# Reading the interface between a minibinder and an ArsR/SmtB regulator

The target was an ArsR/SmtB family transcription factor from Weissella viridescens. Its binding site combined a helical surface with neighbouring strands and loops.

Target sequence: MDYKYTEMLFKALADTQRIKIIQLLVNNKLCGCDLLEHFDFSQPTLSHHMKILVSAGIVRDTKIGQSHYYTLEDEIVSNLHKIIGSIFDEHSKNTSSSLISKKNCP

The starting minibinder, 90 residues long: GEDRRLMRSLEAFEAFARYVLRDPRLRRRLGKHADLLAEIRAALVKLRKAKGGRVSLEEFFDYIAEEFWMPEDAFFRDLRRARRAVARAQ

The predicted pose of the binder on its target:
Amino acid sequence: MDYKYTEMLFKALADTQRIKIIQLLVNNKLCGCDLLEHFDFSQPTLSHHMKILVSAGIVRDTKIGQSHYYTLEDEIVSNLHKIIGSIFDEHSKNTSSSLISKKNCP
Amino acid sequence: GEDRRLMRSLEAFEAFARYVLRDPRLRRRLGKHADLLAEIRAALVKLRKAKGGRVSLEEFFDYIAEEFWMPEDAFFRDLRRARRAVARAQ
Repeated sequence: MDYKYTEMLFKALADTQRIKIIQLLVNNKLCGCDLLEHFDFSQPTLSHHMKILVSAGIVRDTKIGQSHYYTLEDEIVSNLHKIIGSIFDEHSKNTSSSLISKKNCP
Repeated sequence: GEDRRLMRSLEAFEAFARYVLRDPRLRRRLGKHADLLAEIRAALVKLRKAKGGRVSLEEFFDYIAEEFWMPEDAFFRDLRRARRAVARAQ
């Protein structure tokens, strides 16, 4: 399991506004103006959130001219399920443990 | 020439932003639209300092598109909303 990637993903999700943005993008392609109608903040705050979501690989940013169009990244839901399963699954730990452990300590 | 006309437009924007932001009732009335005016004015101050005081309209819109992911049409749509809200408050 990639601990650094997992950390980035959960940090990006740990915000009420970003969770709402993700929900709005489920099965949707929206621009910034579409998203802003659902919030009481302005474009600079929106761009901050979108940069975090894009950097974490949750949102895909498609830029046409100066306009940004947002969708959820392909496979993000499936990848998130796998990551959560891996955190609590002993099989992930057992694979690493059996390859590294050498018991020669007194 | 055309840069002088564009600079005059940015000056008009700044005057409008100052008018709104100095009045607590207008700030509350405009809500997020006043927040935008504040952010853009702060960005323009920084950009003018970096450019030695003169900023073309093209430089301005390139900057807010890069910094805030805000296209020109979105900027003017929001500015028109803010201007209408101020007019209704008279």

All structures and binding effects described here were predicted by computer, and none was measured.

At the start, binder helix 3 lay along the target from Asp40 to Pro44. Between binder helices 4 and 5, a loop set Trp69 against target Ser47, Met50, Lys51, Asp61, His68 and Tyr70, while the surrounding binder backbone made hydrogen bonds to target Gln43, Ser47, Lys51 and Gln66. Each candidate was made by editing the best binder so far, called the reference, and was compared with it.

## Helix 3 and the tryptophan loop

With glutamine in place of Lys32 and asparagine in place of Asp62, predicted binding was greatly reduced. Lys32, on helix 3, had hydrogen-bonded to the backbone of target Leu36 and Phe39 and rested against target Asp40 and Phe41. Binder Asp62 had only grazed target Gln66. The candidate could not be placed reliably, perhaps because glutamine lacks lysine's reach and charge.

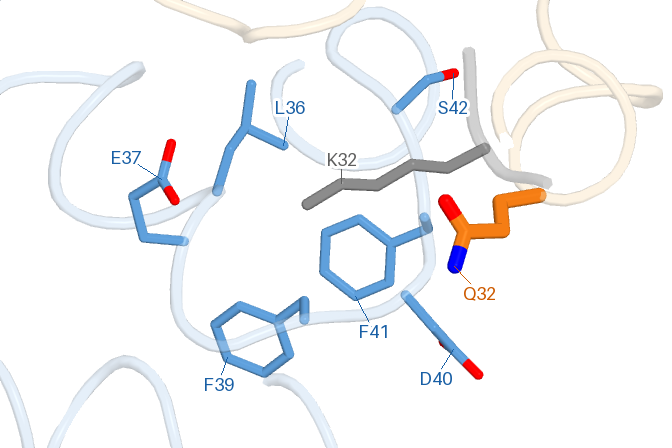
Glutamine (orange) in place of Lys32 (gray), overlaid on the reference pose, with target residues including Leu36, Phe39 and Asp40 in blue. These views use one predicted model apiece and draw its polar contacts as dashes; the text counts only contacts that most of the models share.

Isoleucine in place of Leu36 and tyrosine in place of Met70 sharply weakened modelled binding. Binder Leu36 had lain against target Ser42 and Pro44, and the loop's Met70 against target Gln43. A differently branched chain or a rigid ring may have fitted poorly, but no trustworthy complex emerged to show which.

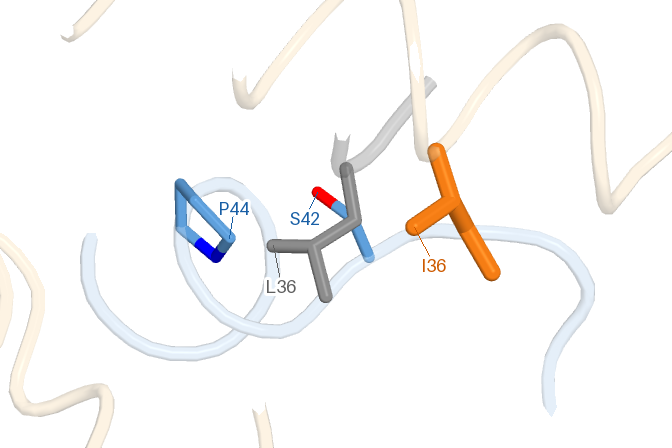
Isoleucine in place of binder Leu36, beside target Ser42 and Pro44.

Computed binding strength for the candidate with tyrosine in place of both Phe68 and Pro71 was far lower than for the reference. Phe68, ending helix 4, had covered target Pro44 and bonded through its backbone to target Gln43 and Ser47. Pro71 had leaned on target Gln66. The new arrangement was uncertain, and either the added hydroxyl at 68 or the loss of proline's stiffness could have mattered.

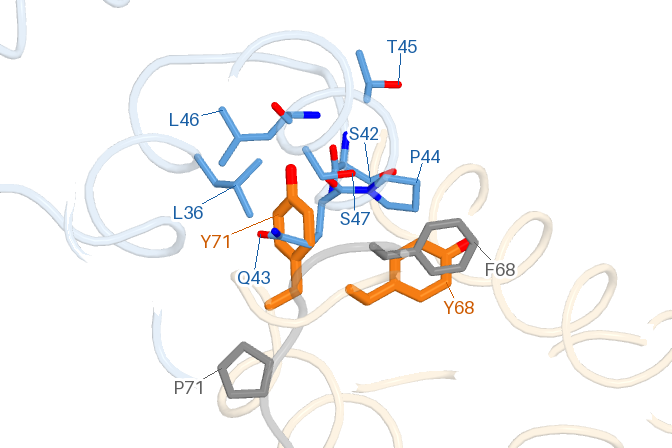
Tyrosines in place of Phe68 and Pro71, overlaid on the reference pose near target Gln43, Pro44 and Ser47.

Carrying aspartate in place of Glu66 and tyrosine in place of Phe68, the binder was expected to attach about as firmly as the reference, which was kept. Asp66 brushed target Lys51 as glutamate had, and Tyr68 preserved phenylalanine's contacts. That tolerance suggested that the previous candidate had suffered mainly from its edit at Pro71.

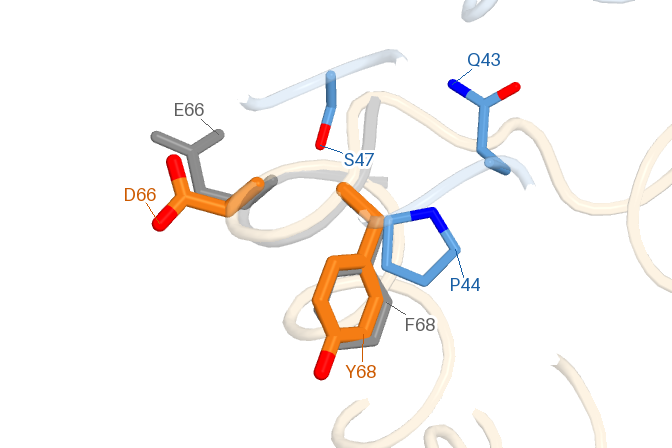
The candidate with tyrosine in place of Phe68 and aspartate in place of Glu66, near target Gln43, Pro44 and Ser47.

## Around target Asp40, Ser42 and Pro44

With glutamate in place of Lys32 and threonine in place of Asp35, predicted binding fell steeply, leaving no dependable pose. Asp35 had only skimmed target Ser42. At position 32, a negative charge was plausibly unwelcome beside target Asp40 and the backbone oxygens that lysine had bonded to, although that edit was not tested alone.

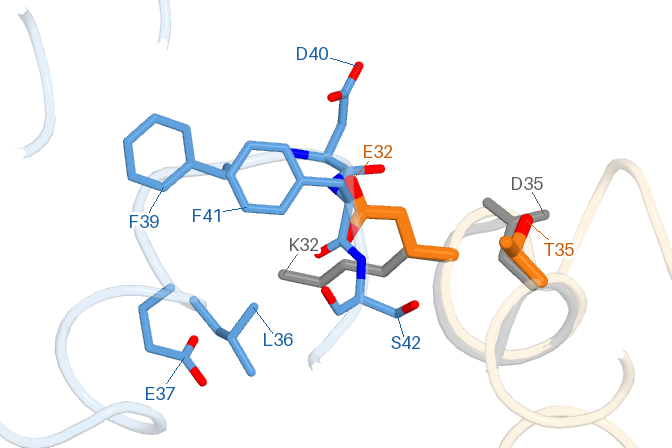
Glutamate in place of Lys32 and threonine in place of Asp35, overlaid on the reference pose near target Asp40, Phe41 and Ser42.

Tyrosine in place of Phe68 and aspartate in place of Trp69 severely weakened computed binding, and the new contacts could not be established. Since Tyr68 had been tolerated once, suspicion fell on Asp69. A small acid could hardly cover the surface that tryptophan had, and might have repelled target Asp61.

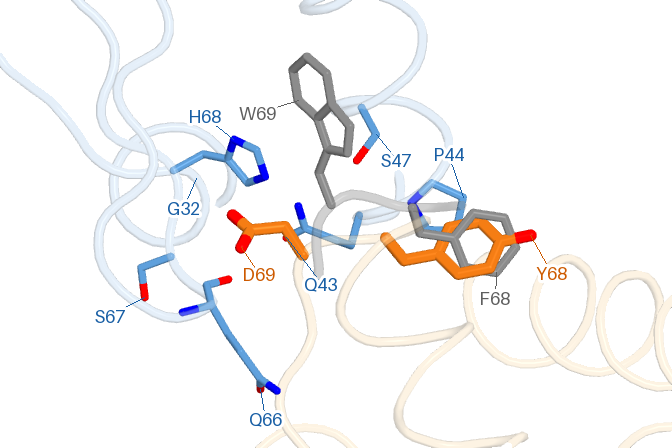
Aspartate in place of Trp69 and tyrosine in place of Phe68, with target Gln43, Pro44, Ser47 and His68.

Modelled binding for the candidate with arginine in place of Lys32 and valine in place of Ala65 was far weaker than for the reference. No clear pose formed, although position 32 stayed positive. Arginine's broad tip may have suited the target backbone poorly, or valine may have crowded target Gln66, which alanine had touched.

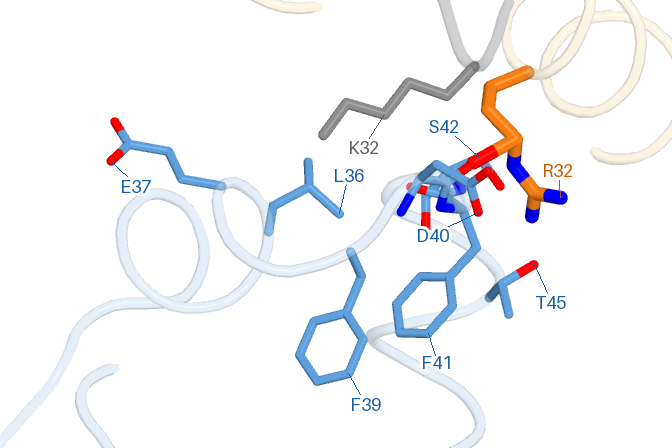
Arginine in place of Lys32, with target Leu36, Phe39, Asp40 and Phe41.

Carrying proline in place of Asp35 and aspartate in place of Leu36, the binder was predicted to attach much less firmly. Its position on the target was unresolved. Proline could have distorted helix 3, while aspartate put a charge where leucine had offered target Ser42 and Pro44 a nonpolar surface.

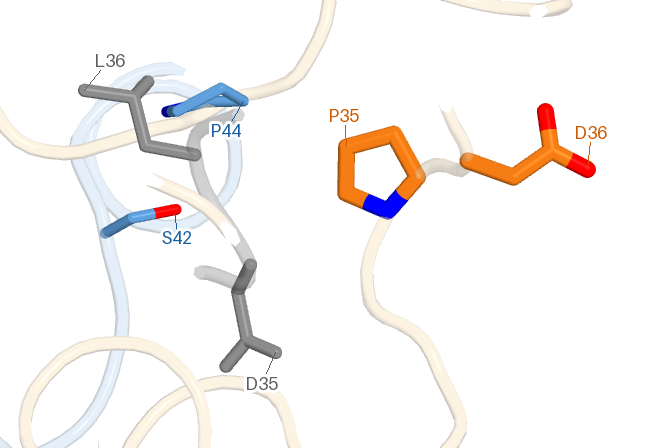
Proline in place of Asp35 and aspartate in place of binder Leu36, overlaid on the reference pose by target Ser42 and Pro44.

With glutamate in place of both Asp35 and Asp62, predicted binding was enhanced, and this candidate became the reference. Longer by one carbon, Glu35 formed hydrogen bonds to target Thr45 and to both the side chain and backbone of target Ser42. Glu62 made no lasting contact. Elsewhere, binder Met70 gained contact with target Pro44, and Lys32 lost its bonds to the target backbone. The extra reach at 35 was a plausible explanation, but the edits were never separated.

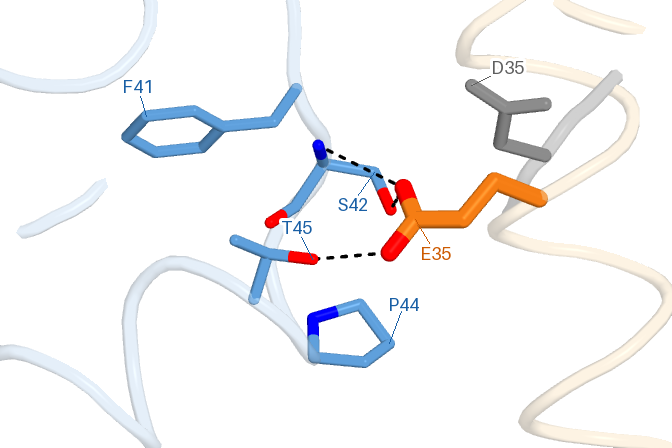
Glutamate in place of Asp35, with target Phe41, Ser42, Pro44 and Thr45.

## Across helices 3, 4 and 5

Leucine in place of Phe68 and tyrosine in place of Arg81 greatly weakened modelled binding and gave no reliable complex. Leucine removed the aromatic ring over target Pro44, while tyrosine could not keep the salt bridge from helix 5 to target Glu37. Either loss might have been responsible.

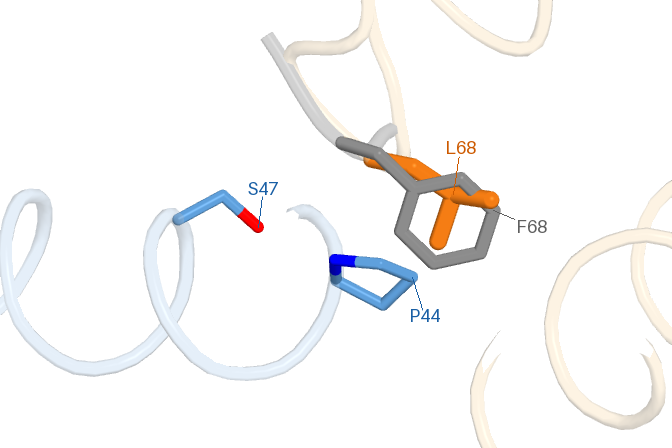
Leucine in place of Phe68, overlaid on the reference pose beside target Pro44 and Ser47.

Computed binding strength for the candidate with aspartate in place of Glu39 and threonine in place of Phe61 was higher than for the reference, so both edits were carried forward. Asp39 lay against target Pro44 as glutamate had, and neither residue at binder position 61 held a steady target contact. Binder Met70 lost its contact with Pro44. These contacts did not explain the gain.

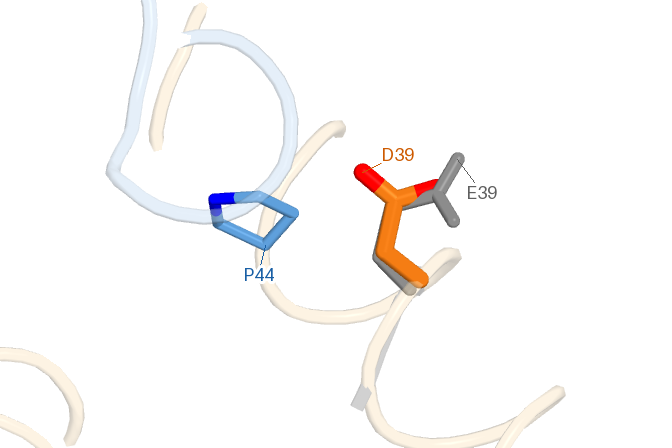
Aspartate in place of Glu39, beside target Pro44.

## The loop and its flanking contacts

Carrying phenylalanine in place of Leu36 and arginine in place of Pro71, the binder was expected to attach far less firmly. Arg71 kept contact with target Gln66 and added packing and a hydrogen bond with target Ser67, while Met70 regained target Pro44. However, Phe36 touched Pro44 without target Ser42, and Trp69 lost target Ser47. The added contacts apparently failed to offset a poorer fit or a looser loop.

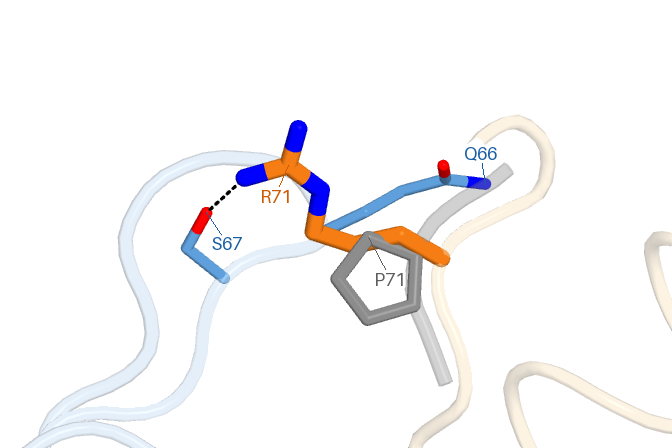
Arginine in place of Pro71, with target Gln66 and Ser67.

With tyrosine in place of Trp69 and leucine in place of Arg77, predicted binding was heavily reduced and the pose was in doubt. In the reference, Trp69 touched target Val54 as well as its original partners, whereas Arg77 only grazed target Cys33. Tyrosine's smaller ring was therefore the likelier cause.

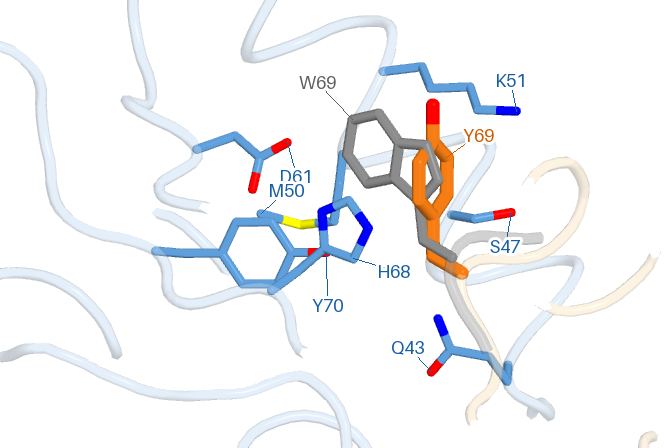
Tyrosine in place of Trp69, overlaid on the reference pose among target Met50, Lys51, His68 and Tyr70.

Asparagine in place of Glu35 and threonine in place of Trp69 sharply weakened computed binding, with no credible placement. In this reference, Glu35 no longer held its hydrogen bonds and only brushed target Phe41, Ser42 and Thr45. Exchanging tryptophan's broad ring system for small threonine probably cost more.

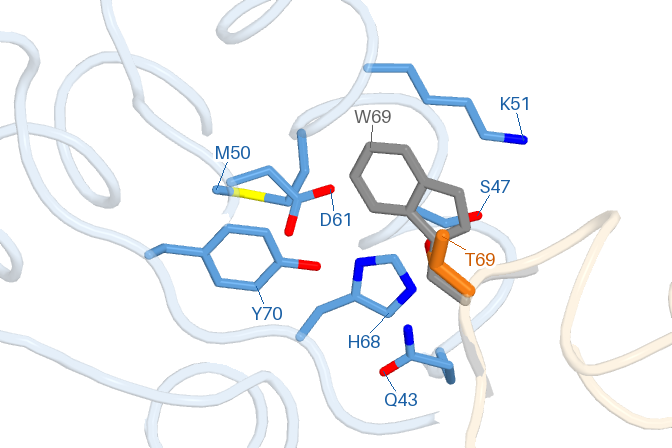
Threonine in place of Trp69, overlaid on the reference pose among target Ser47, Met50, His68 and Tyr70.

Modelled binding strength for the candidate with serine in place of Lys32 and tyrosine in place of Pro71 was far below that of the reference. Its contacts were uncertain. Serine was probably too short to lie against target Asp40 and Phe41, and tyrosine may have reshaped the loop beside target Gln66.

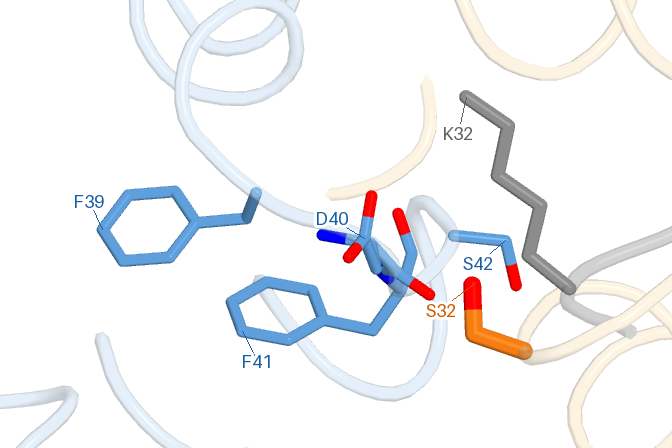
Serine in place of Lys32, overlaid on the reference pose near target Asp40 and Phe41.

Carrying glutamine in place of Lys32 and aspartate in place of Glu72, the binder was predicted to attach much less firmly and found no convincing pose. Glutamine removed the positive charge near target Asp40. Glu72 had bonded to target Gln66 through its backbone, as aspartate could in principle, so position 32 seemed the likelier cause.

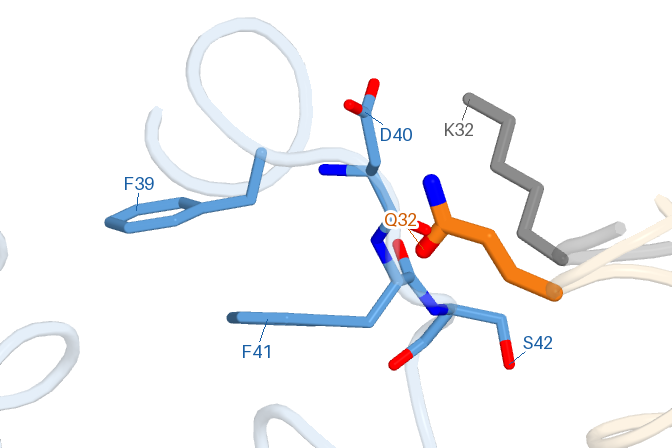
Glutamine in place of Lys32, overlaid on the reference pose near target Phe39, Asp40, Phe41 and Ser42.

## The whole interface

The best design overall carried glutamate in place of Asp35 and Asp62, aspartate in place of Glu39, and threonine in place of Phe61.

Its sequence: GEDRRLMRSLEAFEAFARYVLRDPRLRRRLGKHAELLADIRAALVKLRKAKGGRVSLEEFTEYIAEEFWMPEDAFFRDLRRARRAVARAQ

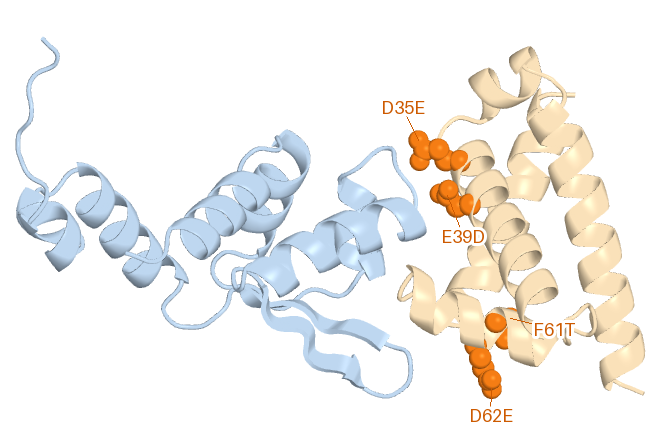
The final complex, with the target pale blue, the binder pale orange and the side chains that differ from the start as orange spheres.

Because edits came in pairs, preferences at single positions remained inferences. The predictions favored a large aromatic anchor, specifically tryptophan, at binder position 69, spanning the target's helix and strands. Around it they favored an aromatic ring at 68 over target Pro44, methionine at 70 and proline at 71, in a segment whose backbone bonded to target Gln43, Lys51 and Gln66. On helix 3, they favored lysine at 32 beside target Asp40 and Phe41, and leucine at 36 against target Ser42 and Pro44.

Every candidate that replaced binder Lys32, Leu36, Trp69 or Pro71 fared far worse, even when the replacement was chemically similar. The predictions thus favored leaving those positions alone and making edits around them, chiefly adjusting the length of acidic side chains, with glutamate at 35 and aspartate at 39 facing the target.